# Recognition of a DUF4258 protein by a nanobody

A tyrosine near the end of the chain marked the site, lying on a strand among aliphatic and charged side chains. It belonged to the target, a DUF4258 domain-containing protein from a Candidatus Pacearchaeota archaeon. The binder was a nanobody of 126 residues, numbered here sequentially and not by an antibody scheme. All structures and changes in binding were computed, and none was confirmed by measurement.

Target sequence, possibly one domain of the protein: MKIILTQHVKEQMEERGISEDEIINTIKYPENTRKIDELYYAQKKTAQGTIEVVYEKQSYIKVITVYPL

Starting nanobody: QVQLQESGGGLVMTGGSLRLSCAVSGRTSRLIAIAWFRQAPGKEREFVSGMLWALGRTYSADSVKDRFTISRDKTKNTVYLQMNSLKPEDTAVYYCAASGYGGGPDDFTPDGDWYWGQGTQVTVSS

## R27N

As a variant of the starting design, R27N was predicted to be a stronger binder. The starting nanobody could not be placed reliably on the target, and the new Asn27, in CDR1, made no lasting contact, so the contacts did not explain the gain. The mutant became the current lead.

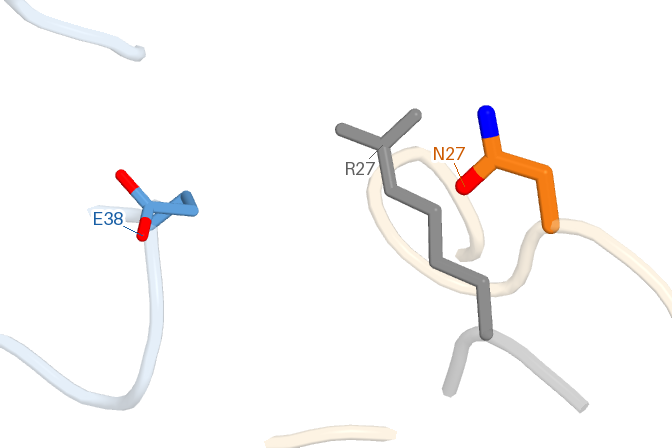
R27N near target Glu38, with the old side chain in gray, the new one in orange and target residues in blue. Each close-up shows one of several predicted models, with close polar atoms joined by dashes; some don't hold up in repeat predictions, and the text doesn't count them.

## Y101W and G103Q

The complex bearing Y101W and G103Q was predicted to be far looser than that of the current lead. In CDR3, Tyr101 had rested against target His8 and Gly103 had grazed target Tyr67, whereas the mutant had no dependable placement. Either larger side chain might have crowded the loop, and both replacements were dropped.

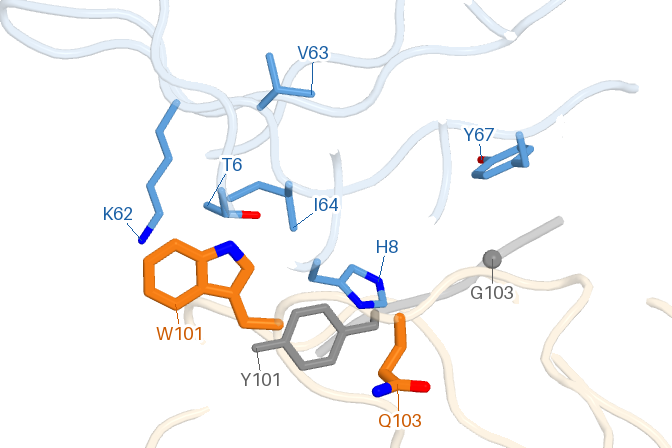
Y101W and G103Q laid onto the earlier design's pose, with target residues including His8, Ile64 and Tyr67.

## R57I

If tested, R57I was expected to finish far behind the current lead. Arg57 in CDR2 had formed a salt bridge with target Glu52, and with isoleucine no clear binding mode emerged. Loss of the charge pair was the likely cause, and arginine stayed.

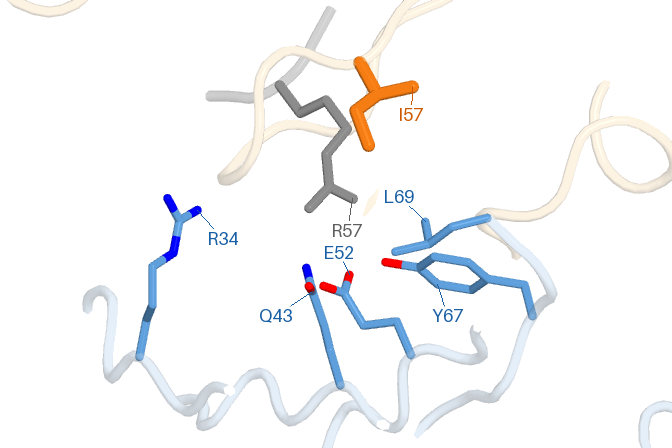
R57I with target Arg34, Gln43, Glu52, Tyr67 and Leu69.

## L52H

Put simply, L52H made the modelled nanobody stick more tightly. Leu52 in CDR2 had only brushed target Glu52 and Tyr67, whereas His52 packed against target Tyr41 and hydrogen-bonded to Tyr67. A flat ring with polar nitrogens plausibly suited these tyrosines better than a purely aliphatic group. Binder Pro105 also settled against target Leu69, and the replacement was kept.

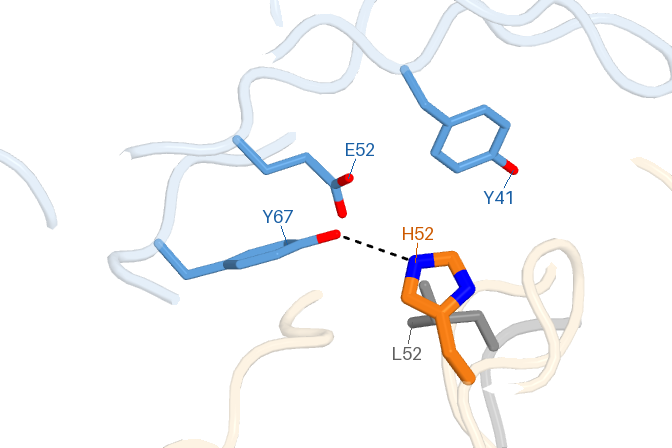
L52H with target Tyr41, Glu52 and Tyr67.

## G104K and D107R

For G104K with D107R, the predicted verdict on binding was strongly unfavorable. In CDR3, Gly104 had skimmed target Tyr67, Pro68 and Leu69, and Asp107 had formed a salt bridge with target Arg16. The mutant could not be positioned with confidence and was set aside. Repulsion from Arg16, crowding by the lysine, or both may have been responsible.

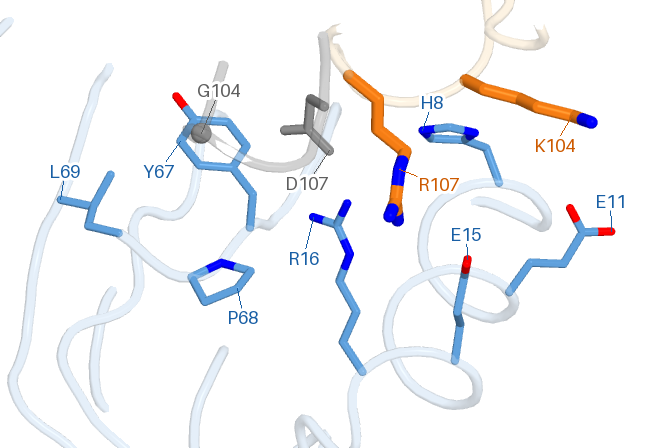
G104K and D107R laid onto the earlier design's pose, with target residues including Arg16, Tyr67, Pro68 and Leu69.

## R30D

The R30D mutant was predicted to be a much weaker binder than the current lead. Arg30 in CDR1 had made salt bridges with target Glu38 and Glu56, and with aspartate the nanobody had no reliable orientation. A carboxylate would probably be repelled by this acidic patch, and Arg30 was retained.

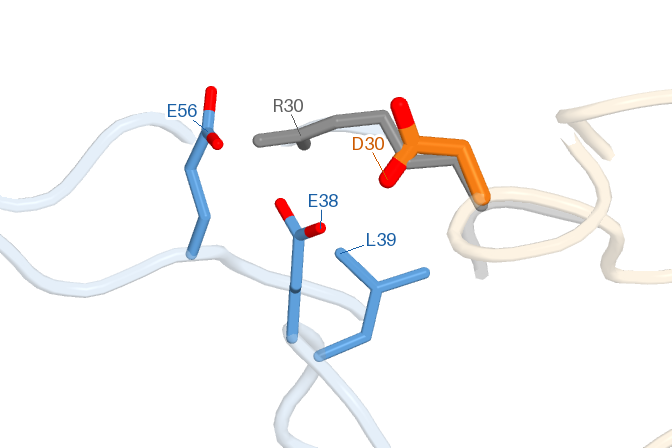
R30D laid onto the earlier design's pose, with target Glu38, Leu39 and Glu56.

## S29T and H52R

With S29T and H52R, the computed complex was looser than that of the current lead. Ser29 in CDR1 had lightly touched target Asp37, Glu38 and Leu39, and Thr29 packed against Asp37. Binder Arg52 exchanged the histidine's tyrosine contacts for a salt bridge with target Glu52, while binder Arg57 lost its own bridge to that residue. The arginines may have competed for the same partner, although a contribution from S29T could not be excluded. Neither replacement was kept.

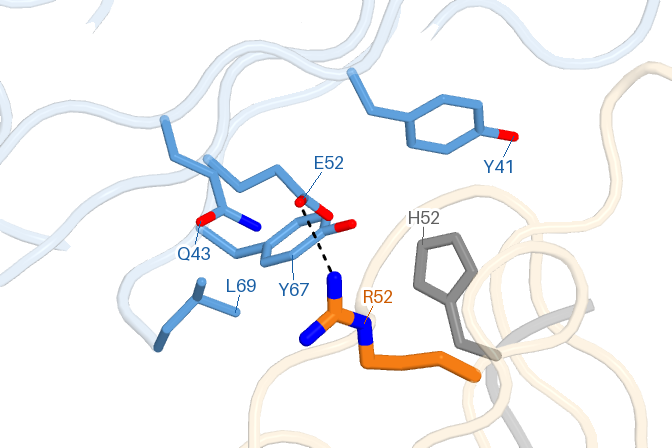
H52R with target Tyr41, Gln43, Glu52, Tyr67 and Leu69.

## L55E and G104S

In a test, L55E with G104S was expected to trail the current lead by a wide margin. Leu55 in CDR2 had packed against target Arg34 and Tyr41, and binder Gly104 had grazed the target's C-terminal residues. The mutant found no convincing placement, despite offering an acid to Arg34, and was discarded. Lost nonpolar packing or lost glycine flexibility could have accounted for this.

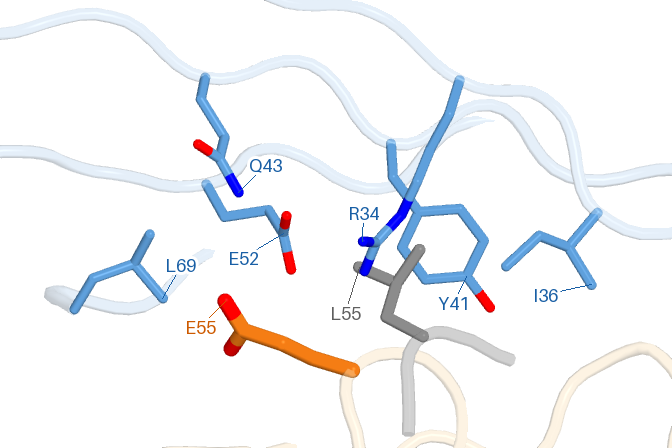
L55E with target residues including Arg34, Ile36 and Tyr41.

## G100A and Y101I

In short, G100A and Y101I were predicted to tighten the nanobody's hold. In CDR3, Gly100 had brushed target Ile64, and Ala100 brushed Thr65 instead. Where Tyr101 had lain against target His8, Ile101 packed against target Gln12 and made a backbone hydrogen bond to Thr65.

Elsewhere, binder Ile32 met Thr65, and binder Arg30 met Ile64 while approaching the like charge of target Lys62. These shifts suggested that the loops had reseated along the target strand. Neither replacement could be credited alone, and both were carried forward.

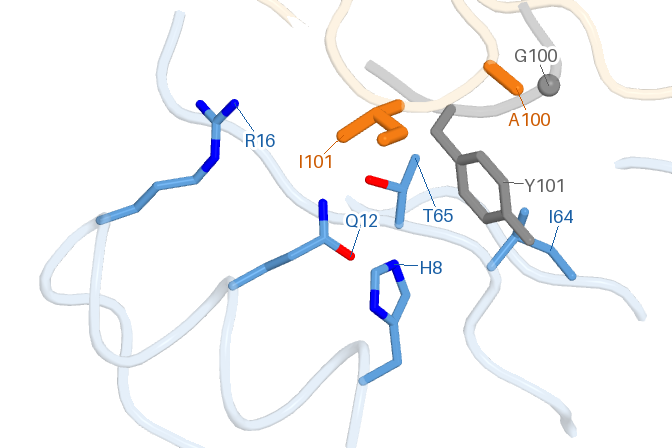
G100A and Y101I with target His8, Gln12, Arg16, Ile64 and Thr65.

## S29K

For S29K, the computed verdict on binding was neutral. Binder Ser29 had made only glancing contact with target Leu39, and Lys29 did little more with Leu39 and Asp37. No salt bridge appeared despite the acidic surroundings, and the current lead was unchanged.

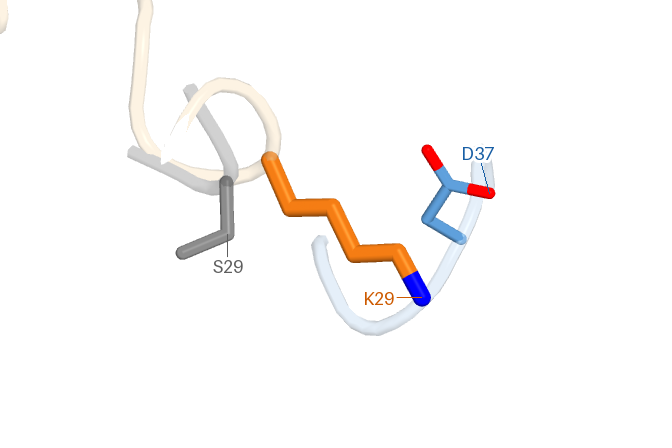
S29K beside target Asp37.

## L55S

As a variant of the current lead, L55S was predicted to bind far more weakly. Binder Leu55 had nestled against target Arg34, Ile36 and Tyr41, but the serine mutant had no well-defined position on the target. A short, polar side chain probably could not cover the nonpolar parts of those residues. Leucine stayed.

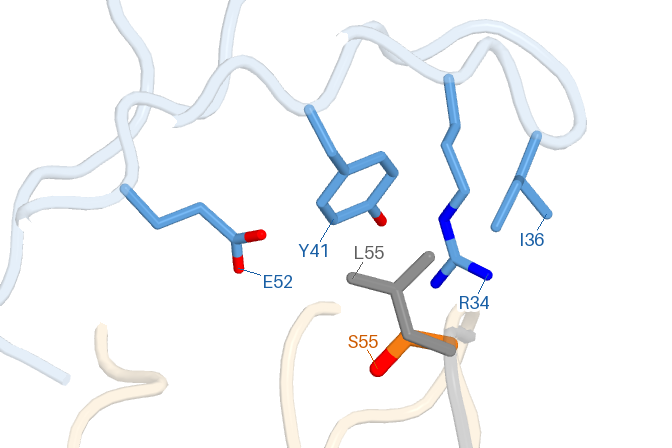
L55S with target Arg34, Ile36, Tyr41 and Glu52.

## R57K

The complex bearing R57K was predicted to be looser than that of the current lead. The salt bridge from binder Arg57 to target Glu52 disappeared, and Lys57 found no stable partner. Positive charge alone thus seemed insufficient, perhaps because the bridge needed the reach and hydrogen-bonding geometry of arginine. The replacement was dropped.

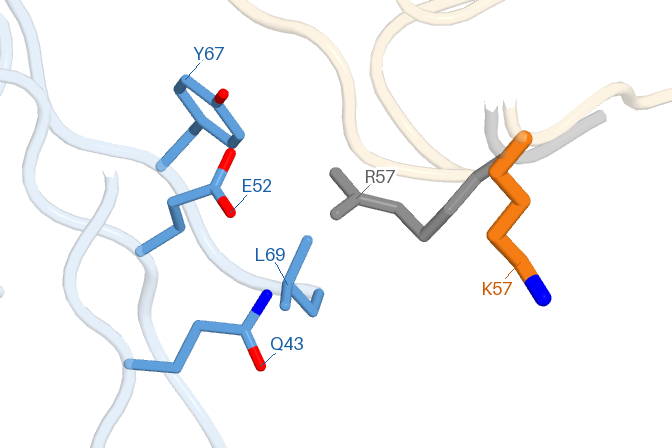
R57K with target Gln43, Glu52, Tyr67 and Leu69.

## P105L

If tested, P105L was expected to fall far behind the current lead. Pro105 in CDR3 had leaned on target Leu69, whereas Leu105 made no persistent contact. Binder Arg30 also drew away from target Ile64 and Lys62. The proline ring may have held the loop in a shape that leucine, though also nonpolar, could not maintain. Proline was retained.

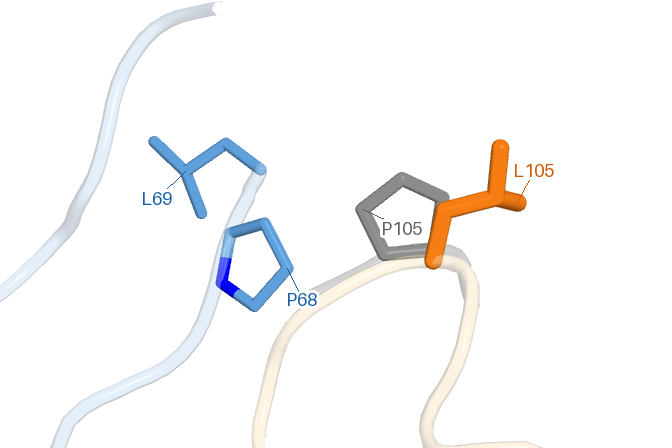
P105L with target Pro68 and Leu69.

## S29K and A33I

Put simply, S29K with A33I made the modelled nanobody cling more tightly. Lys29 packed against target Asp37, where Ser29 had merely grazed target Leu39. Binder position 33 made no consistent contact as either alanine or isoleucine. Binder Gly102 gained a backbone hydrogen bond to target Thr65, while binder Arg30 left target Ile64 and the like-charged Lys62, and binder Ile32 left target Val54.

Because S29K alone had been neutral in the same background, the gain appeared to require A33I, whether by itself or with the lysine. Its effect was presumably indirect, perhaps through loop shape. Both replacements were kept.

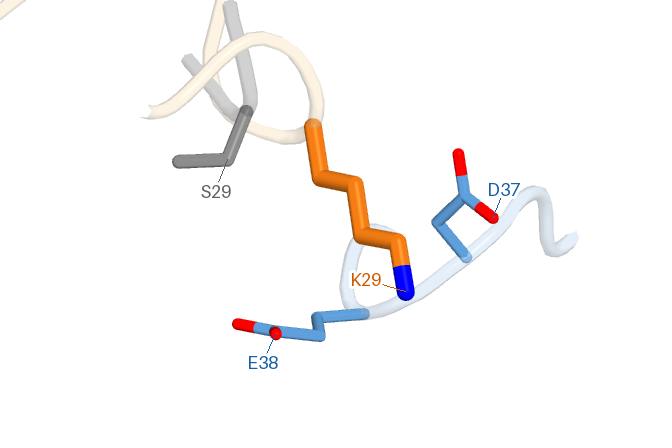
S29K with target Asp37 and Glu38.

## G102T

For G102T, the predicted verdict on binding was sharply unfavorable. The backbone of binder Gly102 had hydrogen-bonded to target Thr65, and the threonine mutant could not be reliably placed. A branched side chain may have blocked that close approach or disfavored the necessary backbone conformation. Glycine stayed.

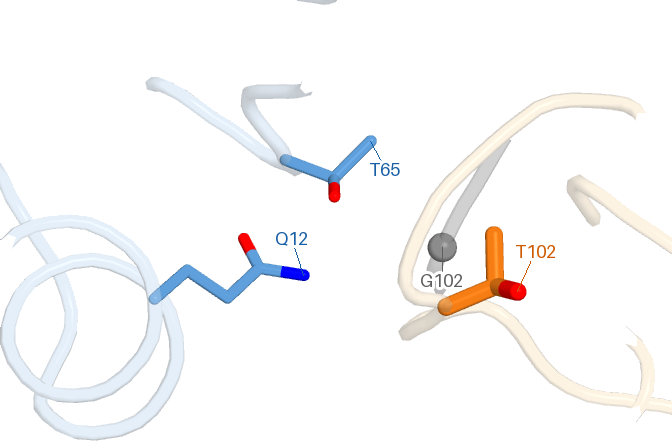
G102T with target Gln12 and Thr65.

## L55W

The L55W mutant was predicted to be a far weaker binder than the current lead. Binder Leu55 had packed against target Arg34 and Tyr41, but Trp55 kept only Arg34. Binder His52 shifted its packing from Tyr41 to target Tyr67, and binder Pro105 parted from target Leu69. The indole seemed too bulky to fit without disturbing other contacts, and it was not adopted.

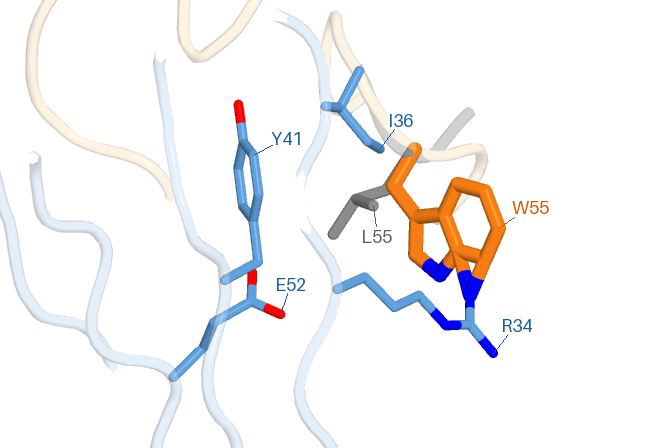
L55W with target Arg34, Ile36, Tyr41 and Glu52.

## The resulting design and the target's preferences

The best design carried R27N, S29K, A33I, L52H, G100A and Y101I. It was predicted to bind far better than the starting nanobody, and its interface was modelled with confidence.

Final nanobody: QVQLQESGGGLVMTGGSLRLSCAVSGNTKRLIIIAWFRQAPGKEREFVSGMHWALGRTYSADSVKDRFTISRDKTKNTVYLQMNSLKPEDTAVYYCAASAIGGGPDDFTPDGDWYWGQGTQVTVSS

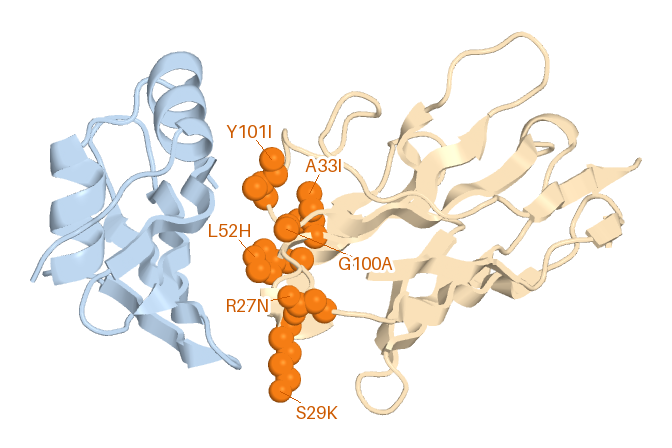
The final complex, with the target in pale blue, the binder in pale orange and side chains that differ from the start as orange spheres.

The predictions favored a binder that matched the target's charges, with Arg30 facing target Glu38 and Glu56, and arginine in preference to lysine at position 57, facing Glu52. Binder Asp107 paired with target Arg16, although its role was never isolated.

Around target Tyr41, they favored side chains of modest size. Histidine at binder position 52 also hydrogen-bonded to target Tyr67, Ala54 also covered target Ile36, and Leu55 also rested against target Arg34. In the final CDR3, Ile101 lay against target His8, Gly102 offered its backbone to Thr65, and Pro105 met Leu69. From CDR1, Lys29 and Ile32 packed against target Asp37 and Thr65, respectively, with Ile33 apparently helping indirectly.

The predictions argued against reversing or removing the paired charges, making position 55 small and polar or much bulkier, and giving up Gly102 or Pro105.